The target is a 1,4-alpha-glucan branching enzyme, or possibly one domain of it. Its binding site is built mainly from strands and loops, mixing hydrophobic side chains with arginines and acidic residues.

Target sequence: MTSKTTRDHDTIRNWAEARGGRPSRVQGDRDGGLLRLDFGEPEEALEEIGWDEFFRIFDDRGLEFIYQDHLASGEESRFNRFVRTD

Starting nanobody (VHH) sequence: QVQLQESGGGLVQPGGSLRLSCAASGDVASLWEVGWYRQSPGKQRELVATIDIFDDTDHVYSVKGRFTISRENAKNAWYLQMNSLKPEDTGVYYCHALNFLRIKSWGQGTQVTVSS

Predicted complex (target, then binder):
Amino acid sequence: MTSKTTRDHDTIRNWAEARGGRPSRVQGDRDGGLLRLDFGEPEEALEEIGWDEFFRIFDDRGLEFIYQDHLASGEESRFNRFVRTD
Amino acid sequence: QVQLQESGGGLVQPGGSLRLSCAASGDVASLWEVGWYRQSPGKQRELVATIDIFDDTDHVYSVKGRFTISRENAKNAWYLQMNSLKPEDTGVYYCHALNFLRIKSWGQGTQVTVSS
């Protein structure tokens, strides 16, 4: 079981949507630009945004997406991180 | 499956400092991210800062440079050092943990009041 890294927008979107993840940013932090994927019940601290805006912030912040397809058990993983490349 | 307990809140004057602590028990090995959230009167609960198992941190803009999240693995504890406190930092601060399955756990909260 290994993690993967990508900056490809389609890869990120397809991975997230397959797992019910929604593109979000931290609520009320307009200048911070902190991105998250929100799964399950909408989290109060997150604000859902469109994929276009999500990827604009992602590119502007120089981020990478680190993710895992499956857990050791074989179940789908929701493990994901957004990390700055510097 | 993880129990979180906050401490360190209190009343402090503007410009003062406080250090919040979050102690975790239970299935702590499964945790992948811990964060601090706050809820001011009349507002929704909002993120303040996060730290993951790789020690990568995020802080919201309004606290950047003033607040620092950290962790102490030997004690299963996380901290929020709050410096240069302002009245707008007043609220209930909650510890929040996320495990690798993205199951969320919340503490009960600790009150921080910044008032002259």

Numbering is sequential along each chain. Initially, the binder's acidic CDR2 pairs with target Arg36, Arg81 and Arg84, CDR1 rests against target Phe79 to Arg81, and CDR3 reaches target Phe39, Glu43 and Arg78. All structures and outcomes here are computed from models of the interface, not measured. Each trial edits the best binder so far, called the parent.

## Trial 1

With p.Ala29Pro + p.Lys104Arg, predicted affinity is essentially unchanged. Binder position 29 makes no stable contact in either form, and Arg104 preserves lysine's salt bridge to target Glu43, though not its packing. Elsewhere, binder Asp58 loses its bridge to target Arg84. The starting design remains the parent.

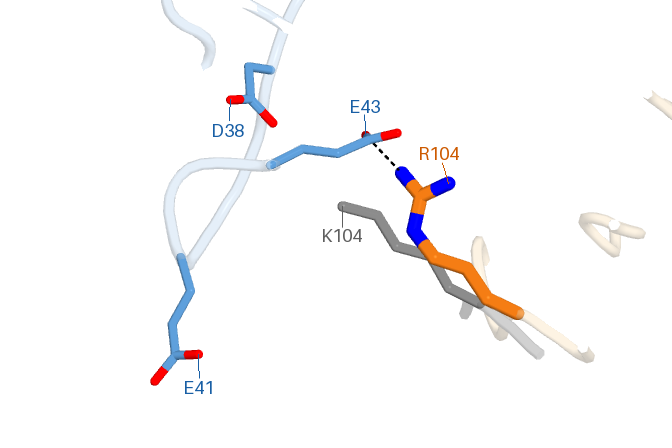
The p.Lys104Arg edit, old side chain gray and new orange, with target Asp38, Glu41 and Glu43 in blue. These views use one predicted model apiece and draw its polar contacts as dashes; the discussion ignores those that don't recur across predictions.

## Trial 2

The pair p.Asp52Ser + p.Leu101Phe is predicted to be harmless but brings no gain. Binder Ser52 gives up the salt bridge to target Arg81, while Phe101 lies against target Leu71, which leucine only grazed. Either the bridge is dispensable or the new packing offsets its loss. Neither edit is kept.

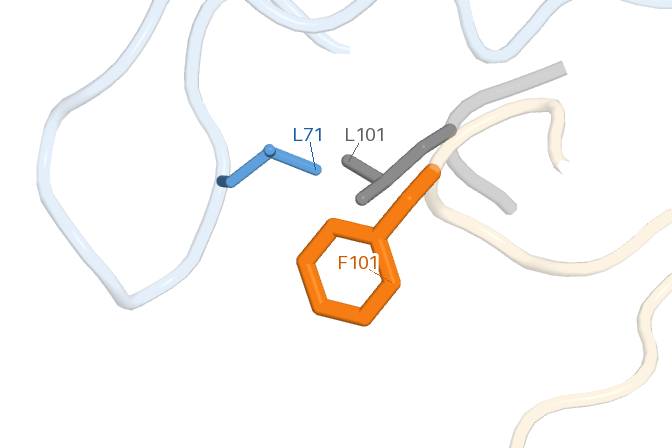
The p.Leu101Phe edit beside target Leu71.

## Trial 3

After p.Asp52Gln + p.Asp56Pro + p.Phe100Leu, predicted affinity falls sharply, and the parent stays. Both binder aspartates previously paired with target Arg81, and Phe100 brushed target Phe79. The variant cannot be placed reliably, so the loss of charge pairing and proline's backbone constraint are only possible explanations.

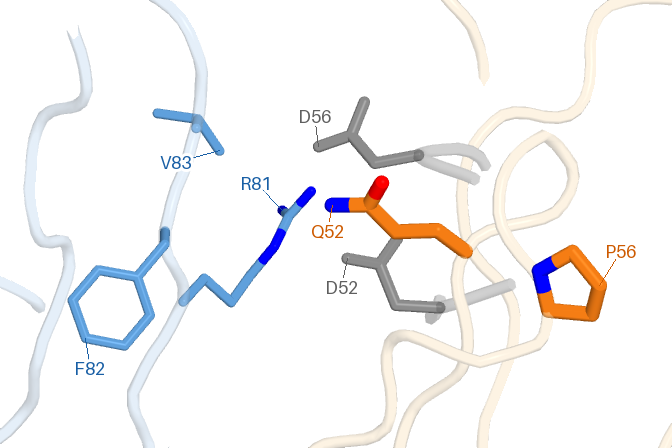
The p.Asp52Gln + p.Asp56Pro edits with target Arg81, Phe82 and Val83.

## Trial 4

Combining p.Leu101Asp + p.Lys104His gives a large predicted loss and is not carried forward. No dependable binding mode emerges. Aspartate puts a charge where the binder lightly met hydrophobic target Leu71, and histidine, being mostly neutral, is probably a poorer partner than lysine for target Glu43.

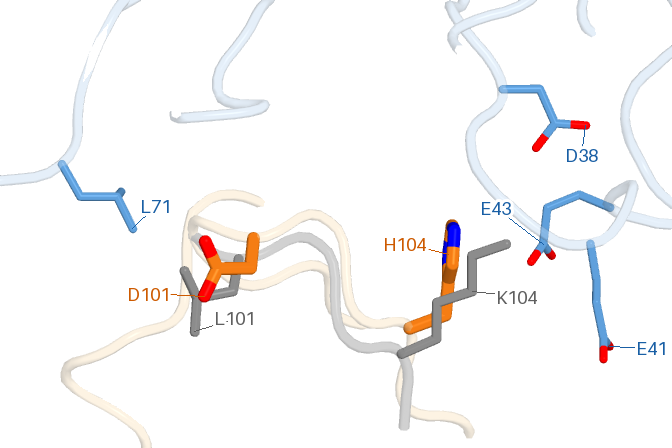
The p.Leu101Asp + p.Lys104His edits with target Asp38, Glu41, Glu43 and Leu71.

## Trial 5

The edits p.Asp52Gln + p.Phe100Tyr are predicted to impair binding severely and are dropped. Glutamine removes a charge facing target Arg81, while tyrosine adds a hydroxyl to the ring near target Phe79. The modelled complex is too uncertain to show which matters.

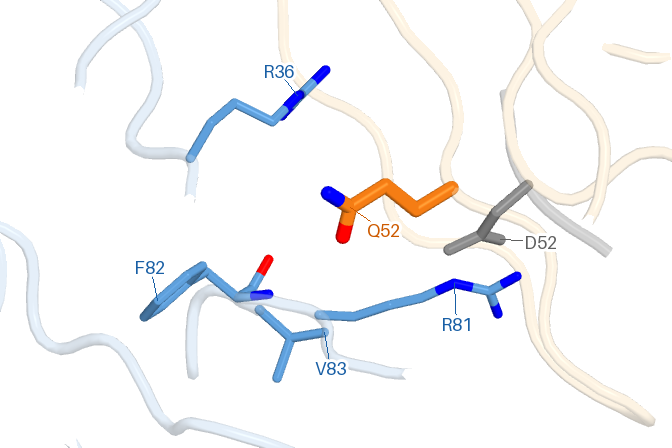
The p.Asp52Gln edit with target Arg36, Arg81, Phe82 and Val83.

## Trial 6

With p.Trp32Phe + p.Arg102Asn, computed binding goes up, and this variant becomes the parent. Binder Phe32 retains contact with target Phe79 but loses target Asn80 and Arg81. Binder Asn102 sits against target Phe39 and Arg78, as arginine did, and may help by removing a positive charge beside that target arginine.

Elsewhere, binder Phe100 gains a backbone hydrogen bond with target Arg78, and binder Arg45 and Phe54 settle against target Glu44 and Phe79, respectively. Contacts from binder Asp58 to target Arg84 and binder Tyr61 to target Asp31 disappear.

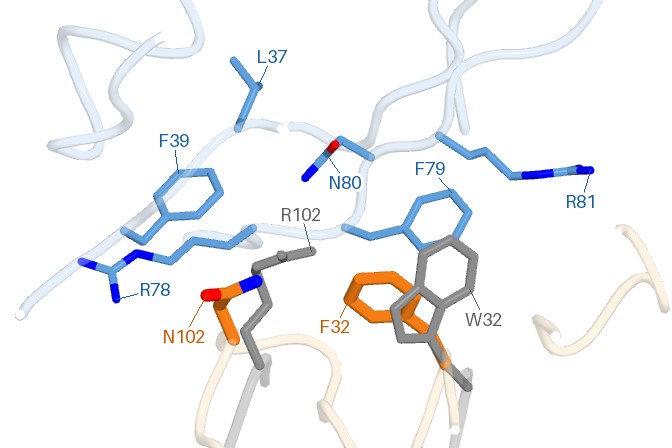
The p.Trp32Phe + p.Arg102Asn edits with target Phe39, Arg78, Phe79, Asn80 and Arg81.

## Trial 7

Following p.Phe32Trp + p.Asp58Glu + p.Lys104Arg, predicted affinity rises, and all three are kept. The restored binder Trp32 again spans target Phe79 and Arg81, and binder Glu58 preserves aspartate's contacts with target Leu34 and Arg36. Binder Arg104 moves its salt bridge to target Asp38 while resting against target Glu43, which now pairs with binder Arg45. This broader charge pairing may outweigh the lost hydrogen bond from binder Thr50 to target Arg36, but no edit is isolated.

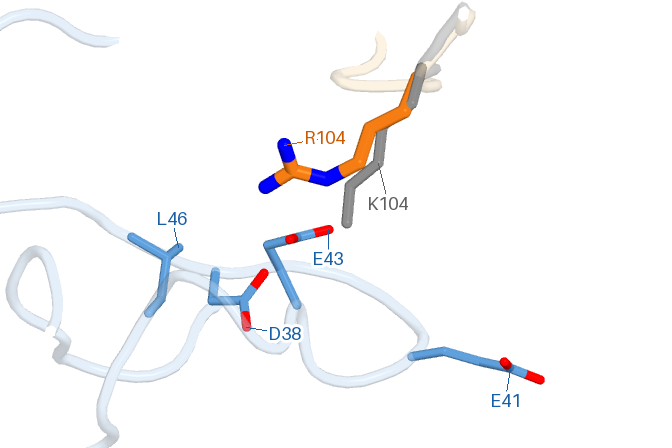
The p.Lys104Arg edit with target Asp38, Glu41, Glu43 and Leu46.

## Trial 8

The pair p.Asp52Leu + p.Ile53Val is predicted to be very harmful, so the parent stands. The binder's position becomes uncertain. Leucine cannot replace the salt bridge to target Arg81, and valine shortens a side chain that just reached target Met1. Since serine was tolerated at binder position 52, leucine's bulk or the accompanying edit may matter more than the missing charge.

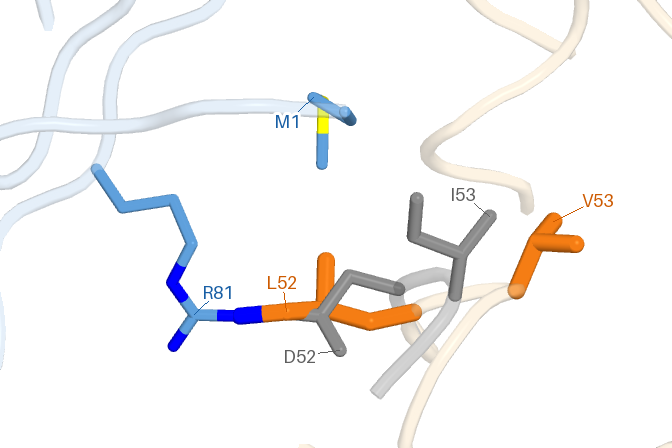
The p.Asp52Leu + p.Ile53Val edits with target Met1 and Arg81.

## Trial 9

With p.Asn102Asp + p.Arg104Glu, computed binding goes down steeply, and both are discarded. There is no trustworthy model of the complex. Binder Glu104 would plausibly repel target Asp38 and Glu43, which arginine engaged, although placing a charge against target Phe39 through binder Asp102 could also contribute.

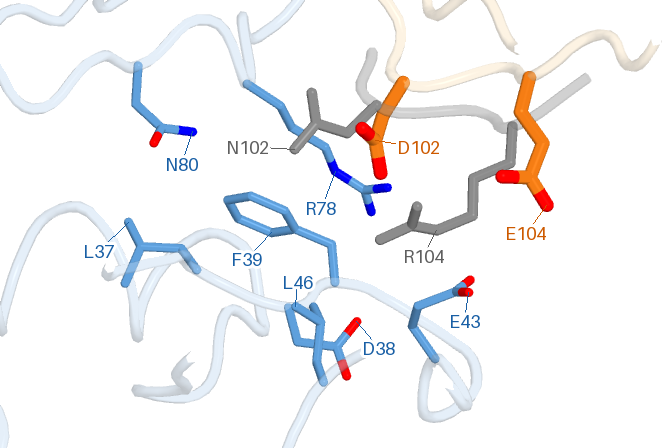
The p.Asn102Asp + p.Arg104Glu edits with target Asp38, Phe39, Glu43 and Arg78.

## Trial 10

Introducing p.Leu31Ile + p.Asn99Asp leaves predicted affinity about level. Neither binder position contacts the target consistently before or after, which may explain why even a new charge is tolerated. The parent is unchanged.

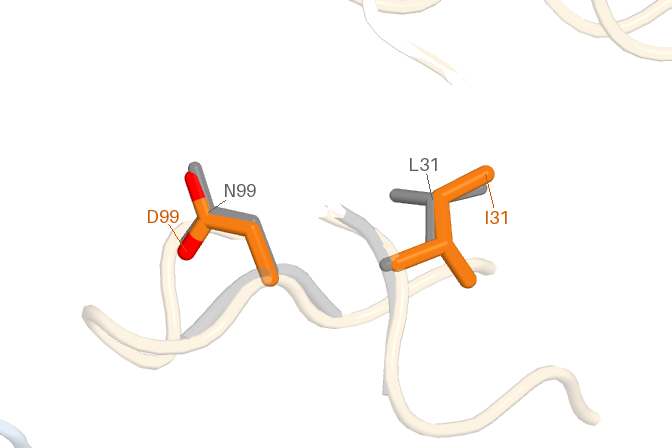
The p.Leu31Ile + p.Asn99Asp edits, with no target residue near enough to draw.

## Trial 11

The set p.Phe54Val + p.Phe100Tyr + p.Leu101Ala brings a large predicted loss and is rejected. In the parent, binder Phe54 lies against target Met1, Phe79 and Arg81, whereas valine only skims the last. Binder Tyr100 keeps target Leu71 but loses phenylalanine's contacts with target Met1 and Phe79 and its backbone hydrogen bond with target Arg78. Binder Ala101 likewise gives up packing against target Leu71 and a hydrogen bond to target Arg78. Reduced hydrophobic coverage is a likely cause.

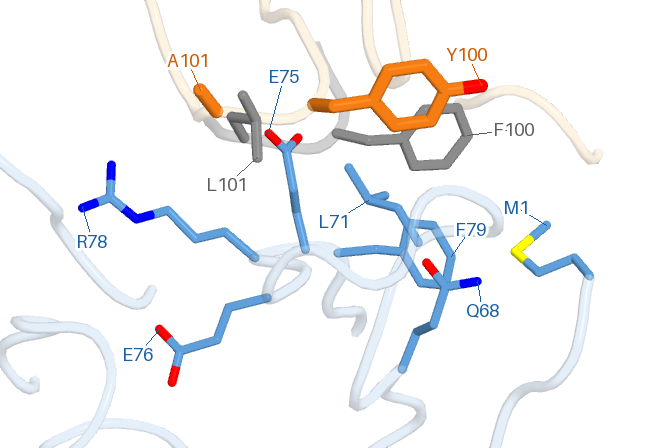
The p.Phe100Tyr + p.Leu101Ala edits with target Met1, Leu71, Arg78 and Phe79.

## Trial 12

After p.Thr50Asp + p.Phe100Val, predicted affinity falls, and the parent is retained. Binder Asp50 turns a marginal contact with target Arg36 into a salt bridge. Binder Val100 still meets target Leu71 and makes backbone hydrogen bonds with target Arg78 and now Phe79, but the ring's packing against target Met1 and Phe79 is gone. The added polar contacts apparently do not compensate.

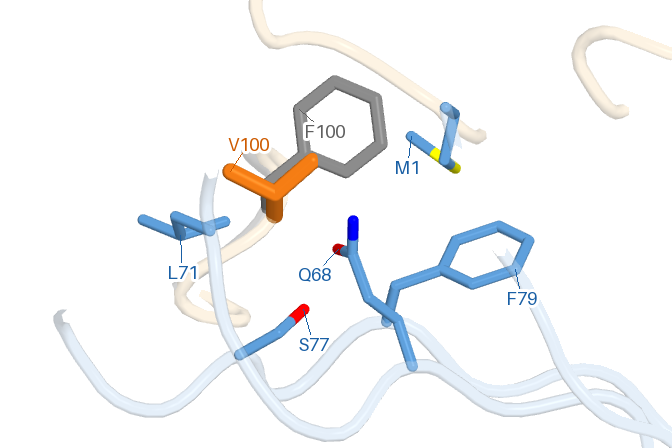
The p.Phe100Val edit with target Met1, Gln68, Leu71, Ser77 and Phe79.

## Trial 13

Together, p.Phe54Tyr + p.Phe100Thr are predicted to impair binding greatly and are not adopted. Binder Tyr54 keeps target Phe79 and Arg81 but loses target Met1. Binder Thr100 retains target Leu71 and the backbone bond with target Arg78, yet loses target Met1 and Phe79. A small polar side chain seems ill suited to this hydrophobic patch, despite gains elsewhere such as a salt bridge from binder Arg104 to target Glu43.

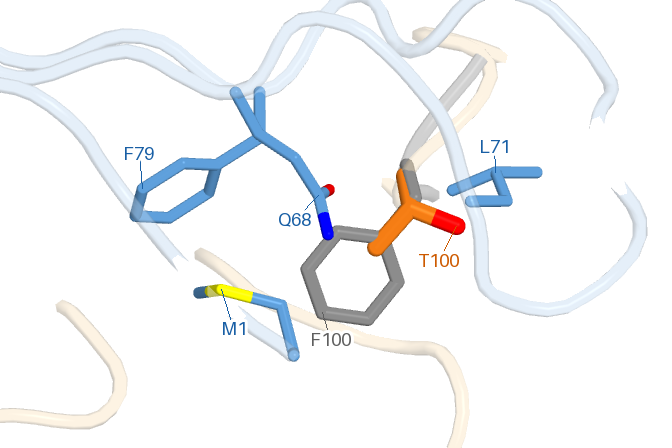
The p.Phe100Thr edit with target Met1, Gln68, Leu71 and Phe79.

## Trial 14

The pair p.Ala29Pro + p.Glu58Asp is predicted to be helpful, giving a new parent. Binder position 29 still has no regular partner, and Asp58 keeps the packing against target Leu34 and the bridge to target Arg36. Binder Thr50 regains its hydrogen bond to that arginine. The shorter acid may fit better, or proline may steady CDR1, but the contacts do not settle the cause.

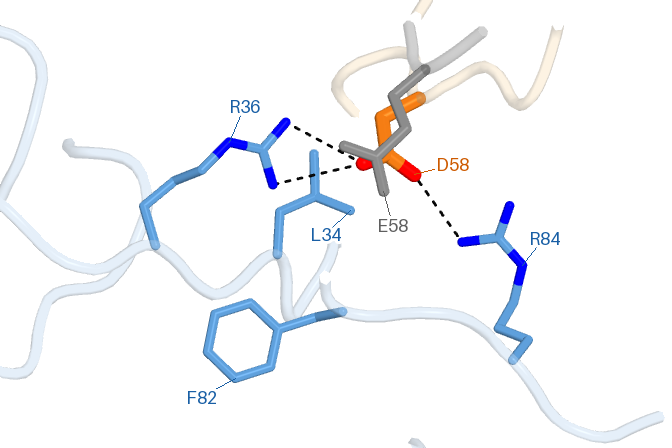
The p.Glu58Asp edit with target Leu34, Arg36, Phe82 and Arg84.

## Trial 15

With p.Phe54Leu + p.Asp58Phe + p.Leu101Tyr, predicted affinity falls far below that of the parent, which stays. Binder Leu54 loses target Arg81, and Phe58 trades the salt bridge to target Arg36 for packing along the target's Val26 to Leu34 stretch. Binder Tyr101 keeps target Leu71 but exchanges target Glu75 for Met1. The nanobody shifts, and its Arg45 detaches from target Glu43 and Glu44, suggesting that the extra packing comes at the expense of charge pairing.

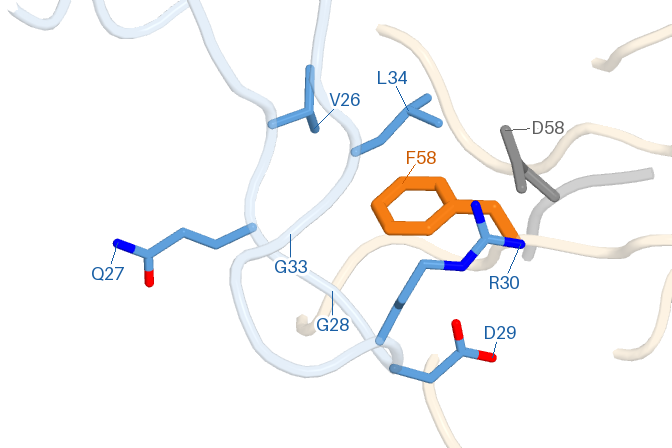
The p.Asp58Phe edit with target Val26, Gly28, Arg30, Gly33 and Leu34.

## Trial 16

For p.Asp55Gly + p.Asn102Gln, computed binding goes down, and neither is kept. Binder position 55 has no lasting contact either way, while Gln102 stays against target Phe39 and Arg78 and adds a hydrogen bond to the latter's backbone. These contacts do not explain the loss, though glycine might loosen CDR2.

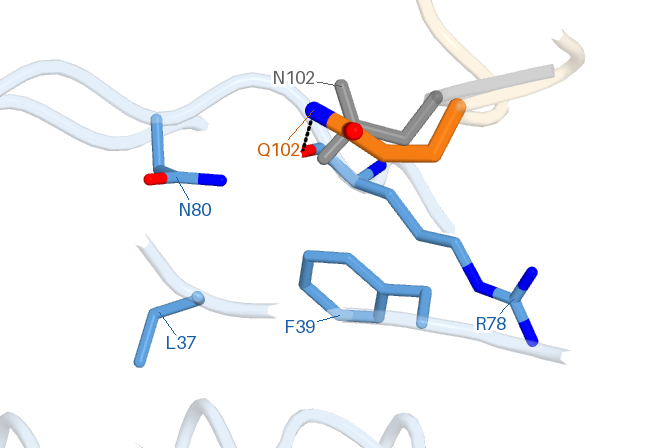
The p.Asn102Gln edit with target Leu37, Phe39, Arg78 and Asn80.

## Trial 17

The combination p.Ile53Val + p.Leu101Pro + p.Asn102Pro produces a large predicted loss and is set aside. No reliable arrangement of the complex is found. In the parent, binder Ile53 grazes target Met1, Leu101 meets target Leu71 and Glu75, and Asn102 meets target Phe39 and Arg78. Consecutive prolines could distort CDR3 beside its backbone pairing with the target.

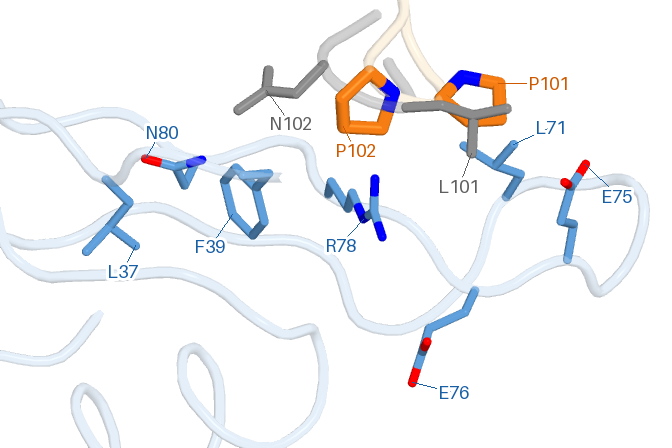
The p.Leu101Pro + p.Asn102Pro edits, overlaid on the parent's pose, with target Phe39, Leu71, Glu75 and Arg78.

## Best design and target preferences

The best design comes from trial 14: QVQLQESGGGLVQPGGSLRLSCAASGDVPSLWEVGWYRQSPGKQRELVATIDIFDDTDHVYSVKGRFTISRENAKNAWYLQMNSLKPEDTGVYYCHALNFLNIRSWGQGTQVTVSS

It differs from the start by p.Ala29Pro + p.Arg102Asn + p.Lys104Arg, with a large predicted gain and a confidently modelled interface. Only Asn102 separates it from the neutral variant of trial 1, which points to that edit as important in this background.

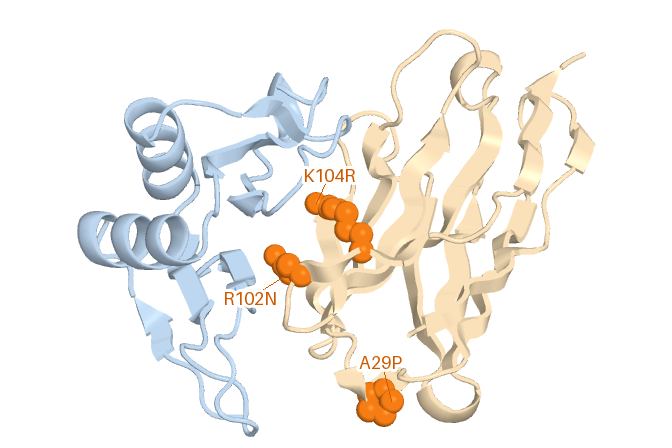
The final complex, target pale blue and binder pale orange, with side chains that differ from the start as orange spheres.

The predictions favor an acidic CDR2, with binder Asp52 and Asp56 facing target Arg81, and binder Asp58 joining Thr50 and CDR1 Glu33 around target Arg36. The target's Asp38, Glu43 and Glu44 call for positive partners, supplied by binder Arg104 and Arg45. Large hydrophobic side chains, binder Trp32, Phe54, Phe100 and Leu101, cover target Met1, Leu71, Phe79 and Arg81, while the Phe100 backbone pairs with target Arg78 and Phe79. A compact neutral asparagine is favored at binder position 102, beside target Phe39 and Arg78.

Although the edits were made in combination, the predictions argue against replacing binder Phe100 or Phe54, putting glutamine or leucine at 52 or an aromatic ring at 58, removing the positive charge at 104, or introducing prolines at 101 and 102.